# A nanobody against a DinB-like domain-containing protein

## The starting interface

The starting design was a 117-residue nanobody modelled against a DinB-like domain-containing protein from a Vulcanimicrobiota bacterium. All structures and binding effects here were computed, not measured.

Target sequence, possibly one domain of the protein: MSAARARARRYGLRVVFADLGDWAACELLAEYDARNREIRVNRRVAGSLRGTELRRFVDLAVAHELYHHREAIGEVRRLEKRSEREAAADAFALTVVALQ

Starting design: QVQLQESGGGLVEAGGSLRLSCLGSGLISLNSGRGWFRQAPGKEREFVASIIQFVSLTNYADSVKGRFTISRDNAKNTVYLQMSSLKPEDTAVYYCAGGVGRSGRVWGQGTQVTVSS

In silico complex, binder last:
């Protein structure tokens, strides 16, 4: 089990694979669902990957969405601009993967 | 507040090459893919190429396979389309696109590529 998925589990989040729709090559990679306490990874993208690339994709996607959970529960400050919040989520994801 | 800006278009002879660039500002790139689309006069906008930042996953339309290469420079928040062996049929306005979560896609304003015979 990857560090990102293990960390999500410690927060009480499920990680599931689901069809998040066809975005015509601009695929939504994952999403966080606070109501259902889950992180959904886009199965269309994951299904195109194998081995190390699949694991790397899942780890980065899960860590990115976990950051949004941390925002939702007040563990990190929610920045004013959406672009800043997404950049912070990206930075967190890269840090989590790099520490593995 | 996410914006994309294409550059690098122009007039080129058949068989020539061009490199298009797509600079993003405010774009949240790791949560979705980036891509290139094109639209010729009187035609629908069509997919050209896409790239997913975290992995080596690229996709190409059959009409451009082997001639076009998509790449990304994450430090510059820039996506490139290297076009070679250009044909008059490649004449179009080229648009870059990026996903913005469930809000769909954001588009650039386009850059004209004209391939003369």
């Amino acid at each position: 089990m990857s560090a990102a998925r293990a960390r999500a589990r410690r927060y009480g989040l499920r990680v599931v694979f689901a069809d998040l729709g066809d975005w015509a090559a601009c695929e939504l990679l994952a999403e966080y669902d606070a109501r259902n306490r889950e992180i959904r990874v886009n199965r269309r993208v994951a299904g195109s990957l194998r081995g190390t690339e699949l694991r790397r994709f899942v780890d980065l996607a899960v860590a990115h969405e976990l950051y949004h959970h941390r925002e939702a529960i007040g563990e990190v400050r929610r920045l004013e601009k959406r672009s800043e919040r997404e950049a912070a989520a990206d930075a967190f994801a890269l840090t989590v993967v790099a520490l593995q | 507040q996410v914006q994309l800006q294409e550059s690098g278009g122009g007039l080129v002879e058949a068989g020539g090459s061009l490199r298009l660039s797509c600079l993003g500002s405010g774009l949240i790139s790791l949560n979705s893919g980036r891509g290139w689309f094109r639209q010729a006069p009187g035609k629908e906008r069509e997919f050209v190429a896409s790239i997913i930042q975290f992995v080596s996953l690229t996709n190409y339309a059959d009409s451009v396979k082997g001639r076009f290469t998509i790449s990304r420079d994450n430090a510059k928040n820039t996506v490139y389309l290297q076009m070679s062996s250009l044909k008059p049929e490649d004449t179009a306005v080229y648009y870059c696109a990026g996903g913005v979560g469930r809000s769909g896609r954001v588009w650039g304003q386009g850059t004209q590529v004209t391939v003369s015979s």

Numbering is sequential along each chain, with no antibody scheme, and residues belong to the binder unless marked as the target's.

In CDR1, Leu30 lay against target Asp90 and Leu94, while Asn31 met target Leu29 and His64. In CDR2, Ile52, Phe54, Val55 and Leu57 covered a largely hydrophobic surface including target Leu29, Val45, Leu49, Phe57 and Leu60. Ser50 and framework residue Phe47 rested on target Ala25, in a loop. CDR3 reached target Cys26, Glu31 and Arg82. Each step made one edit to the working design, meaning the best design up to that point.

## CDR3 and the hydrophobic patch of CDR2

Step 1 changed glycine 99 to tyrosine in CDR3, where the glycine had only grazed target Cys26. The tyrosine form was predicted to grip the target about as tightly, and was set aside. The ring lay against target Cys26, Glu27 and Leu28, and Arg105 gained a salt bridge to target Glu27. Lost packing by Phe47, Ser50 and Arg105 may have offset these gains.

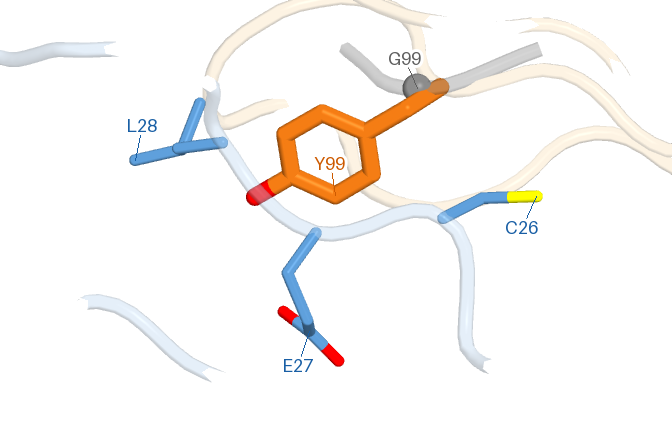
Glycine 99 to tyrosine, with the old side chain in gray, the new one in orange, and target Cys26, Glu27 and Leu28 in blue. Dashes in these pictures mark polar contacts in a single prediction; some don't hold up in repeat predictions, and the text doesn't count them.

Step 2 changed valine 100 to proline. The valine's backbone had hydrogen-bonded to target Arg82. The modelled interaction was essentially unaffected, and valine stayed. Proline made no lasting contact, but Asn31 gained a hydrogen bond to target Glu65 and Ile52 reached target Trp23, which perhaps compensated.

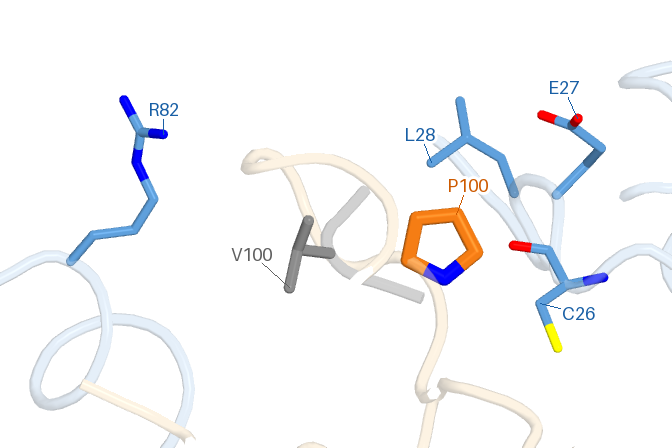
Valine 100 to proline, with target Cys26, Glu27, Leu28 and Arg82.

Step 3 changed glycine 99 to aspartate, again at the faint contact with target Cys26. The binder's predicted hold was about unchanged, and the edit was dropped. Aspartate settled against that cysteine without altering other contacts. Since glycine, tyrosine and aspartate fared alike, this position seemed to have little preference for size or charge.

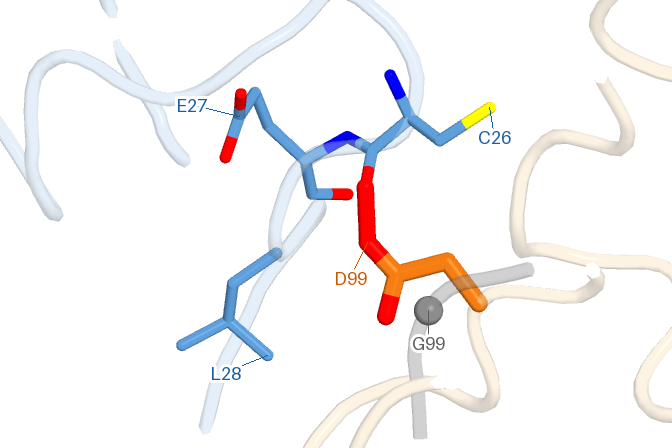
Glycine 99 to aspartate, with target Cys26, Glu27 and Leu28.

Step 4 changed valine 55 to tryptophan in CDR2. The valine had nestled against target Leu49 and Phe57. The tryptophan form was predicted to grip less tightly, so valine stayed. The variant could not be placed reliably on the target, leaving its contacts unknown. The bulky indole may have been too large for a space that suited a compact, branched side chain.

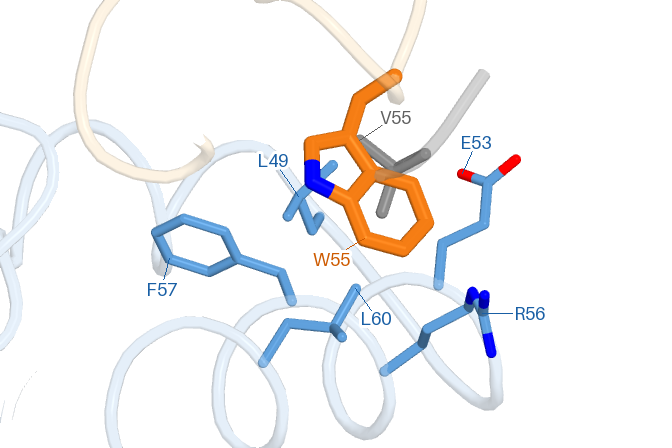
Valine 55 to tryptophan, with target Leu49, Glu53, Arg56, Phe57 and Leu60.

Step 5 changed glycine 98 to asparagine, at another CDR3 position that brushed target Cys26. The computed interaction was largely unaffected, and glycine remained. Asparagine found no steady partner. Elsewhere, packing moved from target Ala25 and Cys26 toward target Trp23 and Ala24, apparently an even exchange.

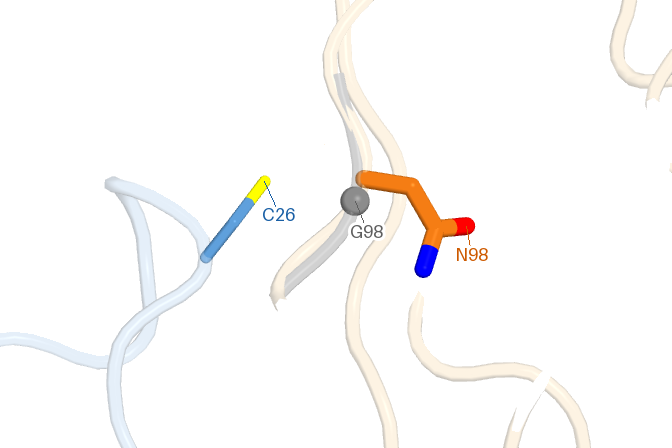
Glycine 98 to asparagine, with target Cys26.

## CDR2 along the target's helices

Step 6 changed leucine 57 to glycine, removing a side chain that leaned on target Ser48 and Leu49. The predicted hold stayed much the same, and the edit was not adopted. Glycine only skimmed the surface, but Ile52 now reached target Trp23 and Leu49, and Val55 met target Arg56. These neighbors may have covered for the missing leucine.

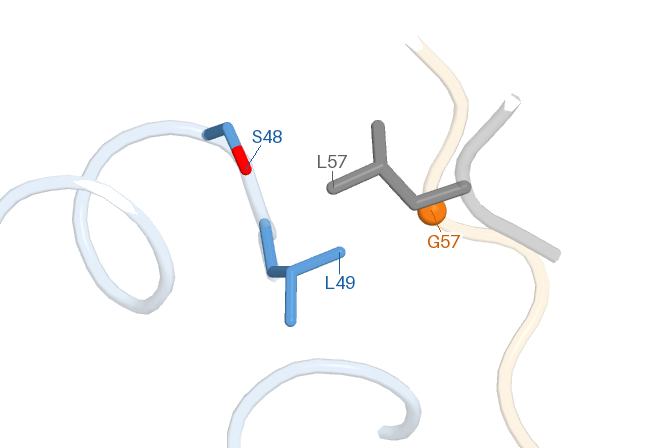
Leucine 57 to glycine, with target Ser48 and Leu49.

Step 7 changed phenylalanine 54 to methionine. Phenylalanine had touched target Leu60, and its backbone had hydrogen-bonded to target Arg56. The methionine form was expected to grip about as tightly, and was set aside. It kept the hydrophobic contact but lost the backbone bond, and Ser56 lost its bond to target Glu53. New contacts, including Asn31 with target Glu65 and Ile52 with target Trp23, may have balanced those losses.

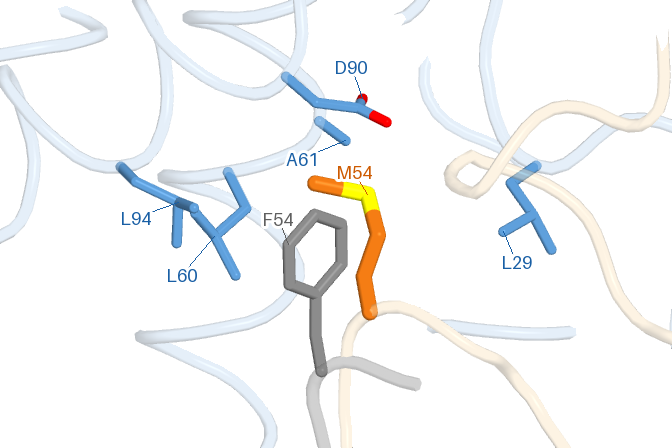
Phenylalanine 54 to methionine, with target Leu29, Leu60, Ala61, Asp90 and Leu94.

Step 8 changed serine 56 to glycine. The serine had hydrogen-bonded to target Glu53. The modelled interaction was hardly affected, and serine stayed. Glycine made no steady contact, and Leu57 slipped off target Ser48. The hydrogen bond was probably worth little, as is common where water can substitute.

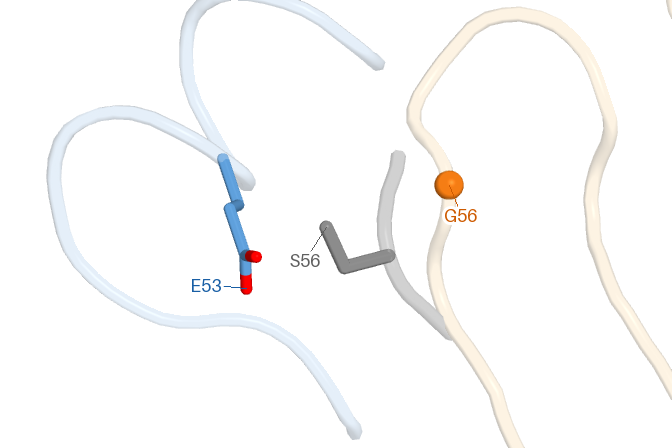
Serine 56 to glycine, with target Glu53.

## Around the target's loop and strand

Step 9 changed serine 32 to threonine in CDR1, where serine had lightly touched target Cys26, Glu27 and Leu29. With threonine, the computed hold was about unchanged, so serine remained. Threonine only brushed target Glu27 and Leu29, with mixed gains and losses elsewhere. Its extra methyl group apparently found nothing useful to fill.

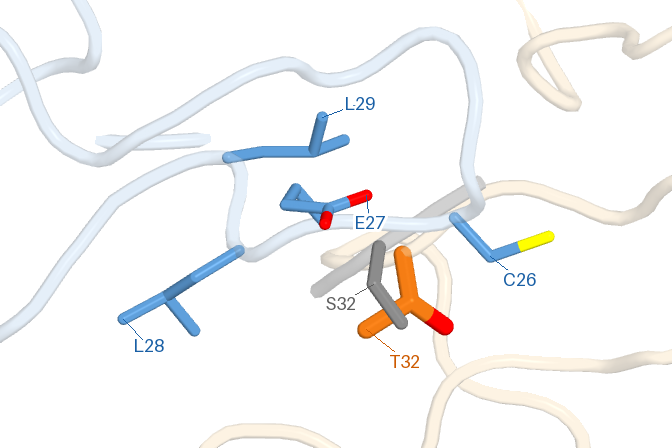
Serine 32 to threonine, with target Cys26, Glu27, Leu28 and Leu29.

Step 10 changed arginine 102 to tyrosine in CDR3. Arginine had formed a salt bridge with target Glu31 while lying near the like charge of target Arg40. The tyrosine form was predicted to grip roughly as tightly, and was not kept. Tyrosine rested against target Glu31 and hydrogen-bonded to the backbone of target Tyr32. These contacts, with relief from repulsion, plausibly repaid the lost salt bridge.

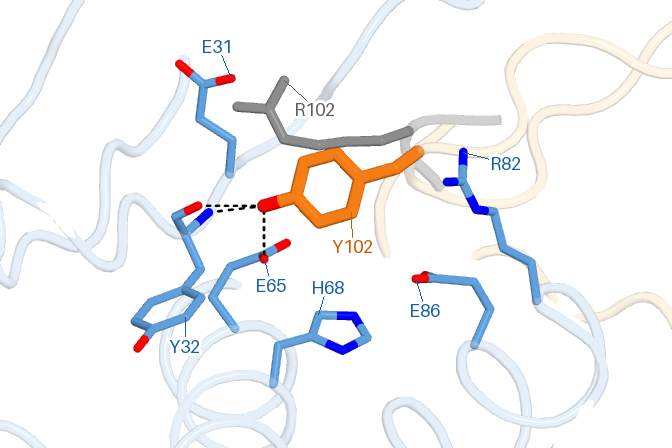
Arginine 102 to tyrosine, with the old binder laid onto the new pose beside target Glu31, Tyr32, Glu65, His68, Arg82 and Glu86.

Step 11 changed serine 50 to glycine in CDR2, where serine had sat against target Ala25. The predicted interaction was essentially unaffected, and serine stayed. Glycine grazed target Trp23 and Ala24, while Ile52 and Leu57 closed onto that tryptophan and Asn59 onto that alanine. The target loop seemed to accept several comparable arrangements.

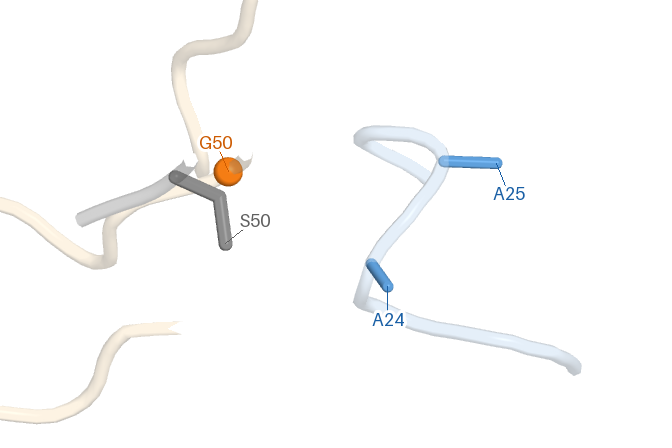
Serine 50 to glycine, with target Ala24 and Ala25.

## The helical face under CDR1 and CDR2

Step 12 changed leucine 30 to phenylalanine. Leucine had lain against target Asp90 and Leu94. The modelled hold was little changed, and leucine remained. Phenylalanine kept both partners, reached target Leu60 and Ala93, and added a backbone hydrogen bond to target Asp90. The contacts did not clearly explain why the wider footprint brought no advantage.

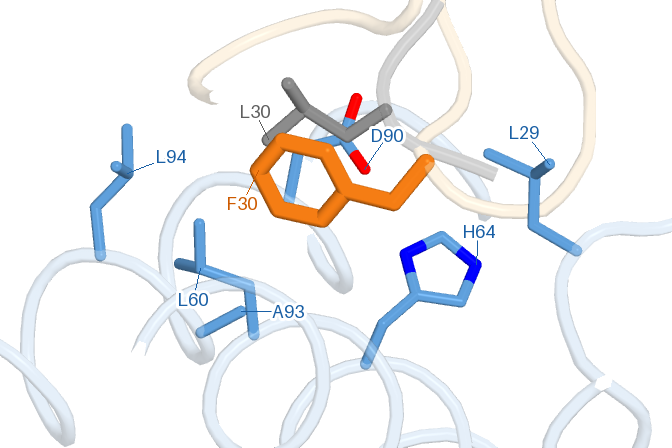
Leucine 30 to phenylalanine, with target Leu29, Leu60, His64, Asp90, Ala93 and Leu94.

Step 13 changed phenylalanine 54 to serine, at the residue that touched target Leu60 and bonded through its backbone to target Arg56. The serine form was predicted to grip more tightly, and became the working design. Serine gave up the hydrophobic contact but, unlike methionine, kept the backbone bond. Asn31 bonded to target Glu65, Ile52 met target Trp23 and Val55 met target Arg56, while Phe47 and Ser50 left target Ala25. Each of these shifts had also appeared in neutral steps, so none alone explained the result. A small residue may have let the surrounding loops settle better while preserving the backbone bond.

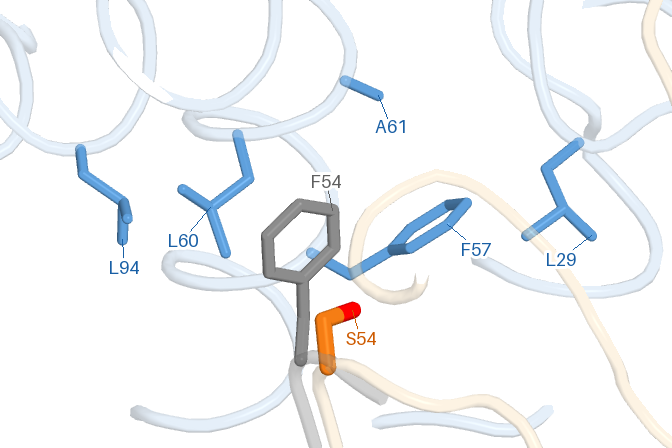
Phenylalanine 54 to serine, with target Leu29, Phe57, Leu60, Ala61 and Leu94.

## The target's loop and the polar helical sites

Step 14 changed glycine 33 to alanine in CDR1. Glycine had made only glancing contact with target Cys26 and Leu29. The computed interaction benefited, and the edit joined Ser54 in the working design. Alanine sat against target Cys26, with no other contacts changing. Its methyl group probably filled a small gap, and may also have steadied the loop, since alanine allows fewer backbone shapes than glycine.

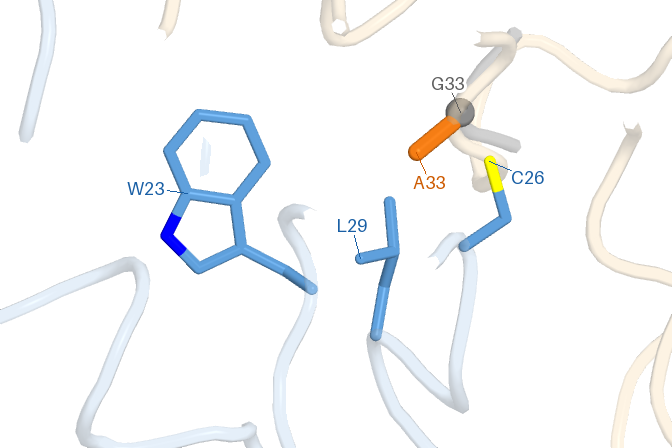
Glycine 33 to alanine, with target Trp23, Cys26 and Leu29.

Step 15 changed glycine 35 to asparagine. This glycine, too, had just reached target Cys26. With asparagine, the predicted hold loosened, and the edit was dropped. The new side chain pressed against the cysteine, but Ser29 lost a hydrogen bond to target Asp90, Phe37 left target Ala25, and Val55 left target Arg56. Such scattered losses suggested that the added bulk had nudged the binder out of position.

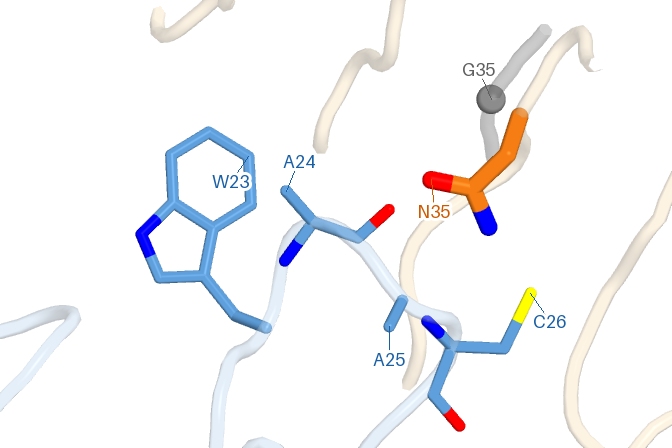
Glycine 35 to asparagine, with target Trp23, Ala24, Ala25 and Cys26.

Step 16 changed asparagine 31 to aspartate. In the working design, asparagine lay against target Ala61 and His64 and hydrogen-bonded to target Glu65. The aspartate form was predicted to grip less tightly, so asparagine stayed. Aspartate still touched the histidine, but lost the hydrogen bond and put a negative charge beside the glutamate. Exchanging an amide donor for a repelling carboxylate likely outweighed a new contact between Ser103 and target Arg82.

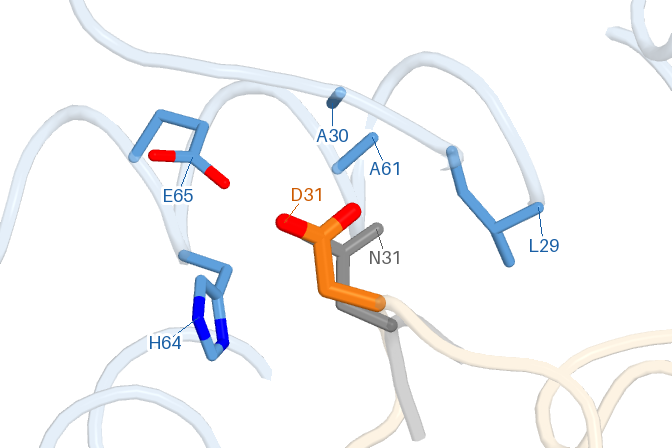
Asparagine 31 to aspartate, with target Leu29, Ala30, Ala61, His64 and Glu65.

Step 17 changed asparagine 59 to leucine in CDR2. Asparagine had rested on target Trp23 and Ala24. The modelled interaction benefited, and leucine was carried forward with Ser54 and Ala33. It contacted only the tryptophan, so the gain probably came from better-matched chemistry: a hydrocarbon side chain can cover an indole ring without the cost of stripping water from an amide.

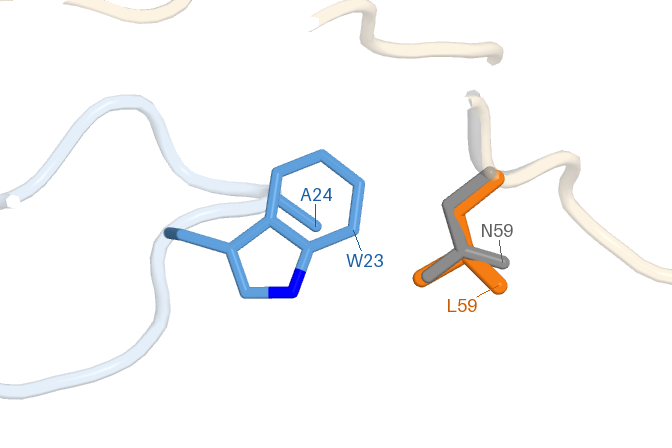
Asparagine 59 to leucine, with target Trp23 and Ala24.

Step 18 changed glycine 101 to proline in CDR3, where glycine had skimmed target Leu28 and Arg82. With proline, the predicted hold loosened greatly, and glycine remained. Proline met target Glu86 and Arg102 gained a salt bridge to target Glu65, but Leu27 lost its contact with target Glu86 and Val100 lost its backbone bond to target Arg82. Losing that bond had been tolerated in step 2, so the likelier cause was the rigid proline forcing the loop into a less suitable shape.

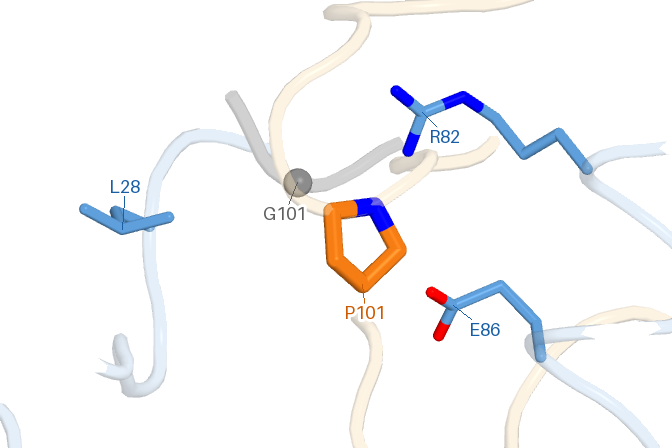
Glycine 101 to proline, with target Leu28, Arg82 and Glu86.

## The whole interface

The best design combined phenylalanine 54 to serine, glycine 33 to alanine and asparagine 59 to leucine. It was predicted to bind far better than the starting design, with moderate confidence in the modelled interface.

Final design: QVQLQESGGGLVEAGGSLRLSCLGSGLISLNSARGWFRQAPGKEREFVASIIQSVSLTLYADSVKGRFTISRDNAKNTVYLQMSSLKPEDTAVYYCAGGVGRSGRVWGQGTQVTVSS

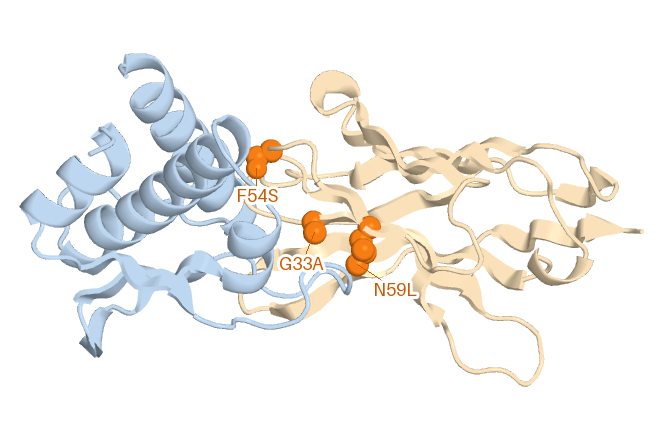
The final complex, with the target in pale blue, the binder in pale orange and the side chains that differ from the start as orange spheres.

The predictions favored a binder that covered the target's hydrophobic surface with moderately sized aliphatic side chains. Ile52, Leu57 and Leu59 gathered around target Trp23, Val55 fitted against target Leu49 and Phe57, and Ala33 met target Cys26. Leu30 covered target Asp90 and Leu94, where phenylalanine served about equally well.

Among polar contacts, the predictions favored a neutral hydrogen-bond donor at position 31, facing target Glu65, and a small serine at position 54, with its backbone bonded to target Arg56. Positions 32, 50, 56, 57, 98, 99, 100 and 102 tolerated the edits tried without improving, and added contacts alone were a poor guide to predicted binding. The changes to avoid were tryptophan at position 55, a negative charge at 31, the bulk of asparagine in place of Gly35 and, above all, proline in place of Gly101.